The target, a bacterial DUF1905 domain-containing protein: MWFFVDIAGEAADQIADYAFMRRLEFGRARGFGSVKVMARVGESRWSTSVFPNGDGQWMLPVKAAIRRAEAIADGDLVRGELALI

The starting design, a 94-residue minibinder: SLTKAEYRDEMYDNHMYLLMIIINAAKKNPKLQELAEKASAVADRMDAGDRGIDYDKYFKELEKLAGKHDPKLYKIIKLFHKEMMKLVEGLKAQ

The site was an aromatic-rich patch of strands and loops, including target Trp2, Phe4, Phe32 and Phe51, with charged residues such as Lys36, Lys63 and Asp74 nearby. The binder laid helix 1 across this patch, while helix 2 met the target's N-terminus and helix 4 reached target Phe32. All structures and outcomes here were computed, and none of these binders was made or tested. Each round applied its swaps to the binder that was the running best at the time.

Round 1 tried Gln33Leu in helix 2, and the ranking stayed about the same. Glutamine and leucine both only grazed target Met1, so the more hydrophobic side chain probably had little to bury against. The starting design remained the running best.

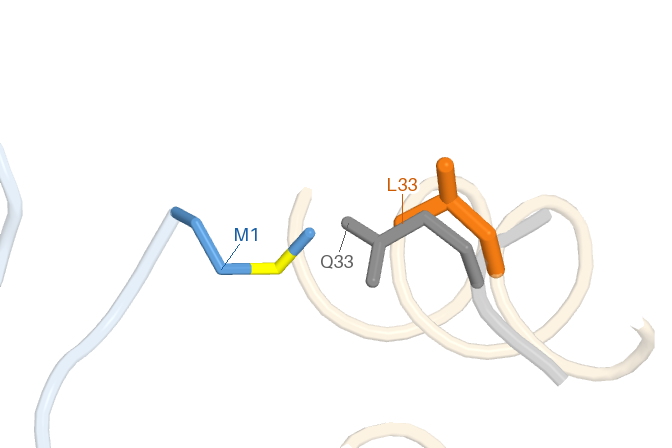
Gln33Leu beside target Met1, with the old side chain in gray, the new one in orange and the target in blue. In every panel, a dashed line is a polar contact in that particular model; the description keeps to bonds found in a majority of the models.

Round 2 paired Tyr12Phe with Leu19Lys in helix 1, and the design ranked lower. Binder Leu19 had rested against target Trp2 and Phe4, whereas lysine kept only Trp2. Position 12 lost its faint touch on Trp2, and the salt bridge from binder Lys27 to target Asp74 went too, despite some new contacts elsewhere. A charge amid aromatic rings was a plausible cause, though neither swap was isolated. Both were dropped.

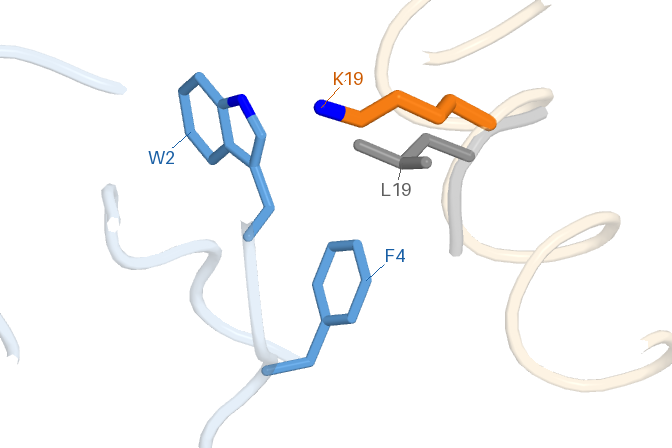
Leu19Lys with target Trp2 and Phe4.

Asn14Ala and Ala36Arg, in round 3, left the rank essentially unchanged. Alanine at 14 still lay against target Phe32, suggesting that this contact did not need the amide. Binder position 36, in helix 2, merely traded a brush with target Met1 for one with Trp2. Neither swap was kept.

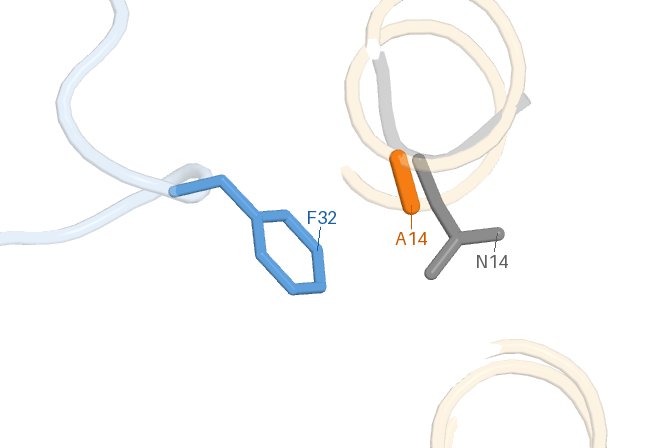
Asn14Ala next to target Phe32.

Round 4 put Ser40Asp and Asp47Glu into helix 2, and came out level with the running best. The new residues did the old jobs: position 40 touched target Met1 and hydrogen-bonded to the Trp2 backbone, while position 47 lay against Trp2 and paired with target Lys63. The starting design stayed.

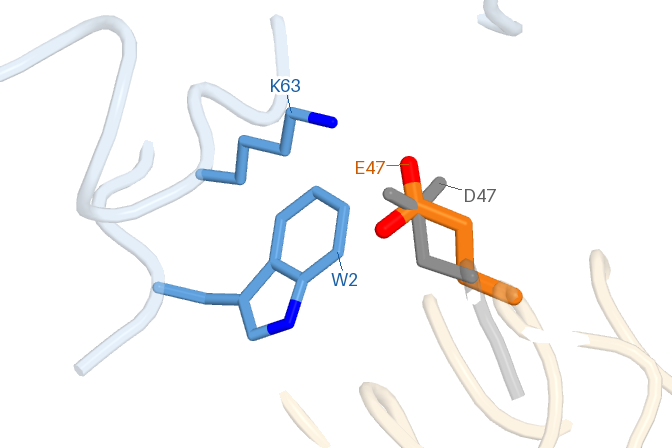
Asp47Glu with target Trp2 and Lys63.

In round 5, Ile23Tyr made the design more likely to bind, by the model. In helix 1, isoleucine had offered only nonpolar contact with target Met1, Trp2 and Phe4. Tyrosine instead met target Phe3 and Phe4 and hydrogen-bonded to Asp74, and binder Asn24 gained a hydrogen bond to target Asn53. A ring tipped with a hydroxyl seemed well suited to a spot where aromatic residues adjoined a carboxylate. This became the running best.

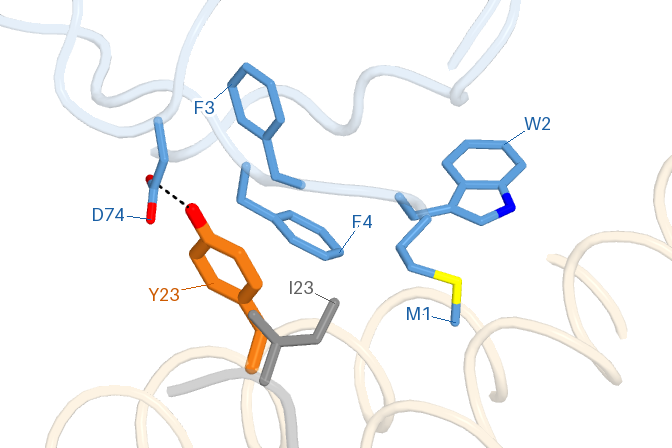
Ile23Tyr among target Met1, Trp2, Phe3, Phe4 and Asp74.

Round 6 combined Leu2Glu with Glu10Asp, and the ranking hardly moved. Binder position 2, in a loop, lost a marginal contact with target Arg30, and the shorter acid at 10 gave up its salt bridge to that arginine. The bridge apparently counted for little, as is common for charge pairs in contact with water. The swaps were set aside.

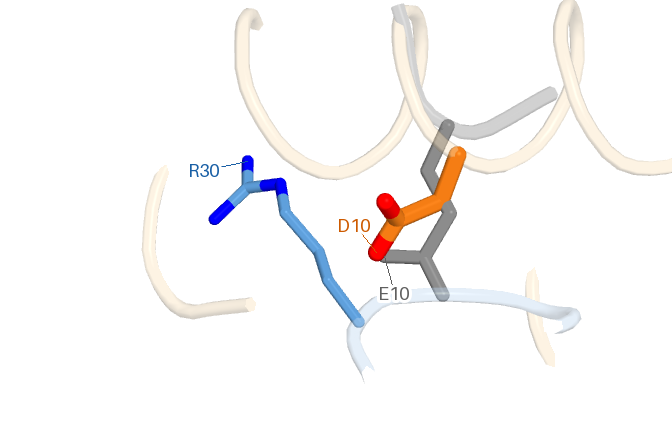
Glu10Asp near target Arg30.

With Met20Lys and Ser40Arg, round 7 ranked far lower. Binder Met20, in helix 1, had nestled among target Phe4, Phe51, Asn53 and Met59; lysine found a salt bridge to target Asp6 but left Phe51. Arginine at 40 moved onto target Phe3 and lost serine's hydrogen bond to the Trp2 backbone. The whole binder shifted, pulling its Asp13 off target Ser34 and Ser49. Either long, charged side chain could have been responsible, and both were discarded.

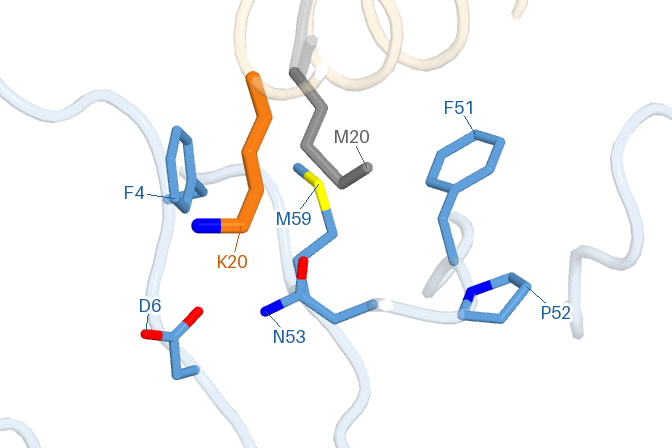
Met20Lys with target Phe4, Asp6, Phe51, Pro52, Asn53 and Met59.

Round 8 tested Asp13Thr, which ranked about the same and was not retained. Aspartate's hydrogen bonds to target Ser34 and Ser49 gave way to contact between threonine and target Phe51. The nonpolar gain may have roughly offset the polar loss.

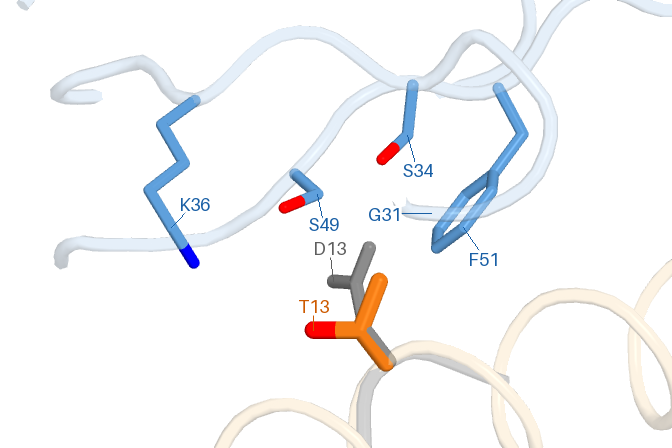
Asp13Thr with target Gly31, Ser34, Lys36, Ser49 and Phe51.

Ala43Trp, in round 9, left the design much less likely to bind, by the model. Both residues met target Trp2 from helix 2, but with tryptophan there, binder Leu19 lost target Phe4 and binder Met20 lost target Phe51 and Asn53. The bulky ring probably wedged helix 1 out of its seat, and new salt bridges to target Arg28 and Arg30 did not make up for it. Alanine stayed.

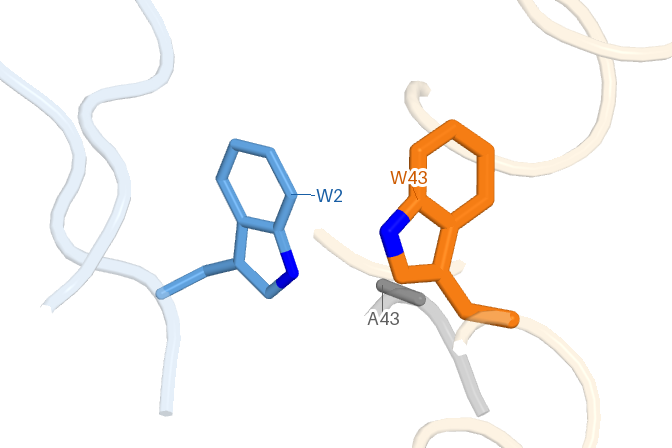
Ala43Trp against target Trp2.

Round 10 made Tyr74Lys and Phe80His in helix 4, and the design ranked higher. Binder position 74 had no lasting target contact either way, and histidine at 80 sat against target Phe32 as phenylalanine had. A salt bridge appeared between binder Asp9 and target Arg30, but the contacts did not clearly explain the gain or assign it to either swap. Both entered the running best.

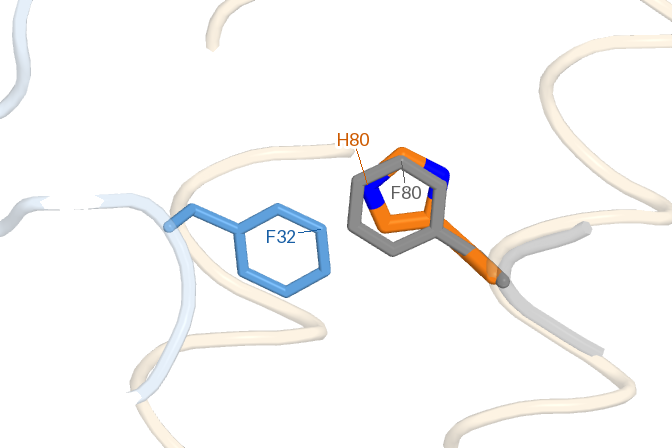
Phe80His beside target Phe32.

Round 11, Glu6Ala, made no real difference to the rank. Neither side chain engaged the target steadily from this early part of helix 1, so there was presumably little to lose, and the glutamate was left in place.

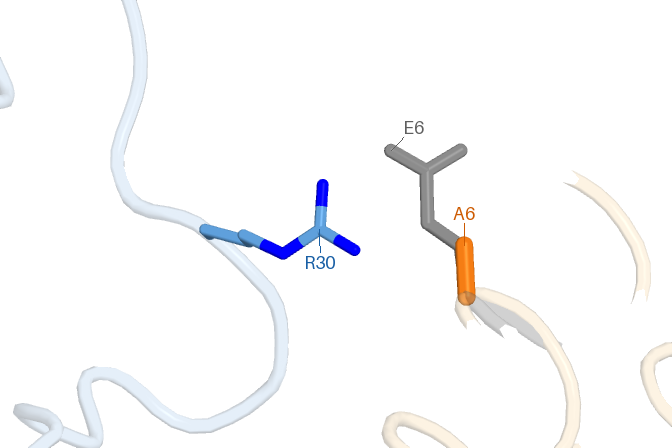
Glu6Ala, shown with target Arg30.

In round 12, Tyr12Phe together with Asp13Glu ranked higher. Phenylalanine settled against target Trp2, which tyrosine had only skimmed. Glutamate preserved what aspartate was doing in this design: hydrogen bonds to target Ser34 and Ser49, a salt bridge with Lys36 and contact with Phe51. Closer aromatic packing or the longer acid's reach might have helped. Tyr12Phe had made no such contact in round 2, so its effect seemed to depend on its surroundings. Both swaps were carried forward.

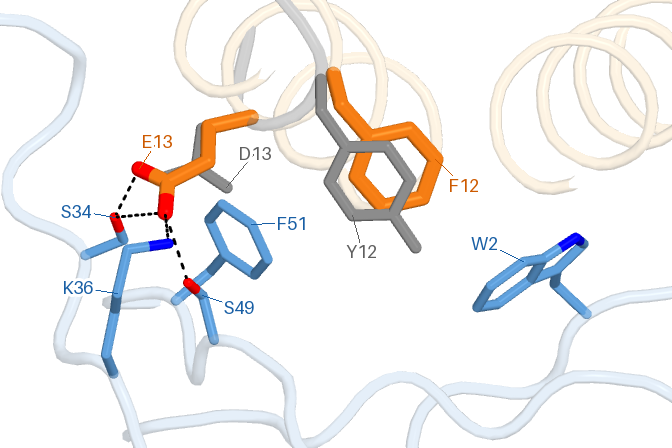
Asp13Glu and Tyr12Phe with target Trp2, Ser34, Lys36, Ser49 and Phe51.

Round 13 introduced Asn14Trp and Met20Phe, and the rank fell sharply. Tryptophan at 14 stayed on target Phe32, but phenylalanine at 20 lost target Phe51. Binder Tyr17 also came off Phe51, and binder Asn24 lost its hydrogen bond to target Asn53. One or both of the rigid rings may have crowded a face that already fitted closely. The pair was rejected.

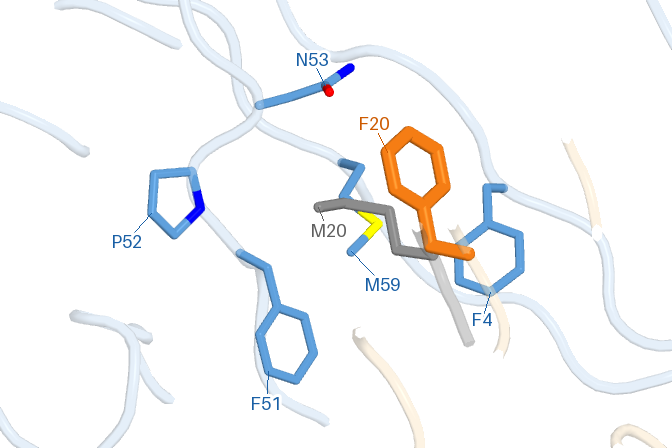
Met20Phe among target Phe4, Phe51, Pro52, Asn53 and Met59.

Glu37Ala, in round 14, ranked on a par with the running best. It removed only a glancing contact between helix 2 and target Met1, which appeared dispensable. The swap was not adopted.

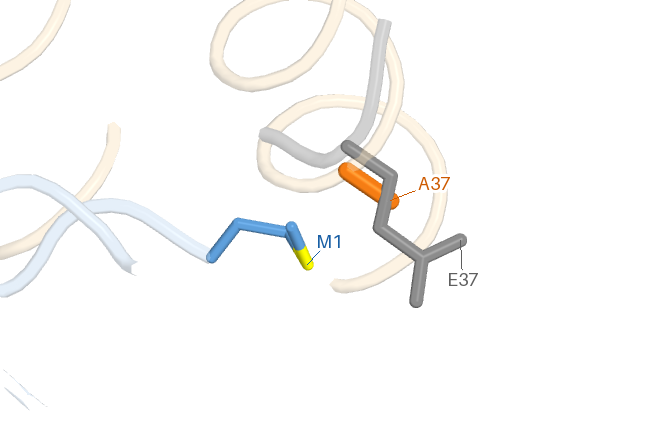
Glu37Ala near target Met1.

Round 15 brought Tyr17Phe and Tyr23Arg, and the model rated binding far less likely. Position 17 kept its contacts with target Phe32 and Phe51. Arginine at 23 formed a salt bridge with target Asp74, hydrogen-bonded to the Trp2 backbone and lay along Met1, Trp2 and Phe4, but left Phe3. Those contacts did not obviously explain so large a fall. Losing the ring at 23 may have mattered, though the missing hydroxyl at 17 could not be excluded. Both tyrosines stayed.

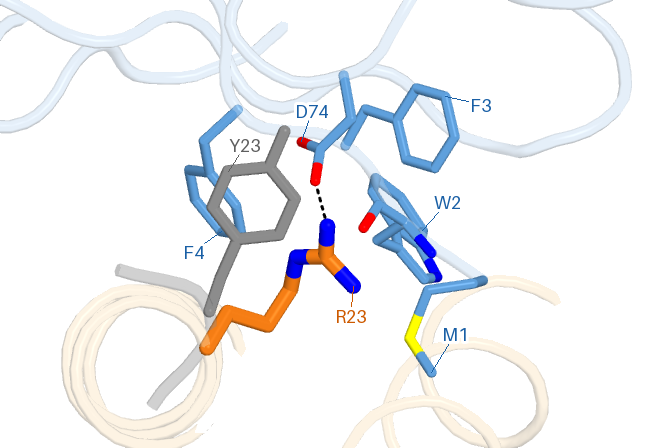
Tyr23Arg with target Met1, Trp2, Phe3, Phe4 and Asp74.

Round 16 tried Met20Leu alone, and it ranked lower. Leucine held on to target Phe4 and Met59 but no longer reached Phe51 or Asn53. Since both residues are hydrophobic, the difference probably lay in shape, with methionine's longer, unbranched chain threading farther across the site. Methionine was retained.

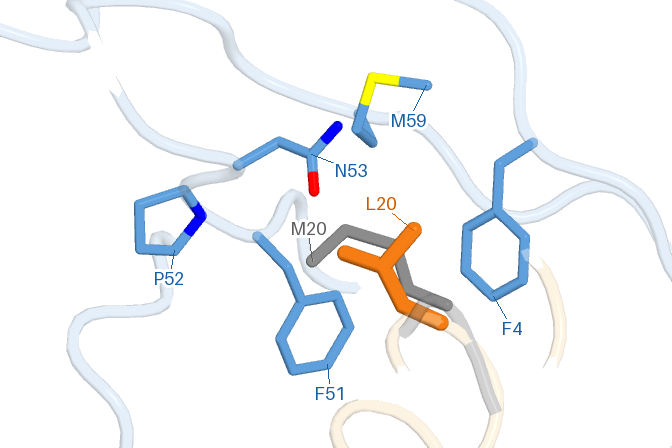
Met20Leu with target Phe4, Phe51, Pro52, Asn53 and Met59.

Lys27Tyr lowered the rank in round 17. The lysine's salt bridge to target Asp74 vanished, and the new tyrosine found no stable partner. Binder Tyr23, a helical turn away, also left target Phe3 and Asp74 for Met1 and Trp2. The lysine may therefore have both supplied a matching charge and helped position its neighbor, and it remained in the running best.

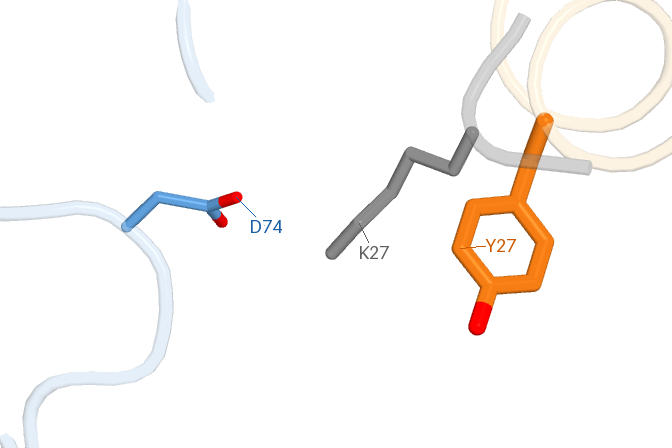
Lys27Tyr and target Asp74.

Round 18 combined Met20Ile with the reversion His80Phe, and ranked far lower. Isoleucine touched target Phe4, Phe51 and Met59 but missed Asn53, and binder Tyr23 slipped off target Phe3. Position 80 stayed against target Phe32. A poorer fit for a branched residue at 20 would agree with round 16, but the reversion may have contributed too. Neither swap was kept.

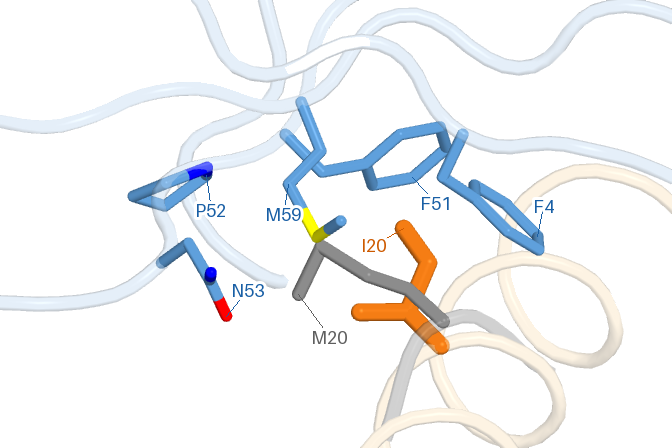
Met20Ile among target Phe4, Phe51, Pro52, Asn53 and Met59.

The overall best was the design from round 12, which ranked far higher than the start and had a confidently predicted interface. It carried Tyr12Phe, Asp13Glu, Ile23Tyr, Tyr74Lys and Phe80His.

Its sequence: SLTKAEYRDEMFENHMYLLMIIYNAAKKNPKLQELAEKASAVADRMDAGDRGIDYDKYFKELEKLAGKHDPKLKKIIKLHHKEMMKLVEGLKAQ

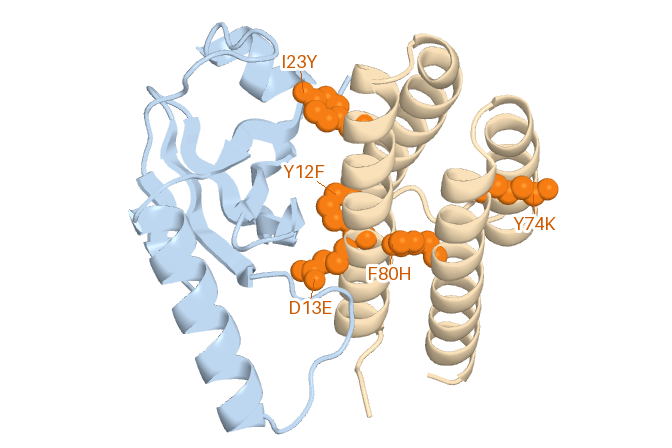
The final complex, with the target in pale blue, the binder in pale orange and the side chains that differ from the start as orange spheres.

Against this target, the predictions favored a helix with a closely fitted hydrophobic face: binder Phe12, Met16, Tyr17, Leu19 and Met20 covering target Trp2, Phe4, Phe32 and Phe51. Position 20 did best as a flexible methionine. Every replacement lost target Phe51 or Asn53 and ranked lower, although only leucine was tried alone. Position 23 favored tyrosine, with its ring on target Phe3 and Phe4 and a hydrogen bond to Asp74, supported by a lysine at binder position 27.

Around that core, the favored design used glutamate at 13 to engage target Ser34, Ser49 and Lys36, though threonine had been tolerated there earlier. Helix 2 held target Trp2 with a small alanine at 43 and polar residues at 40, 44 and 47. Histidine at 80 met target Phe32, but its benefit was seen only alongside lysine at binder position 74. Swaps at fringe positions such as 6, 33 and 37 changed little. The predictions argued against bulk at 43 and against giving up the lysine at 27. Less certainly, because those swaps came in pairs, they also disfavored positive charges at 19, 20, 23 or 40 and large rings at 14 or 20. Extra salt bridges did not rescue the designs that had lost packing on the target's aromatic patch.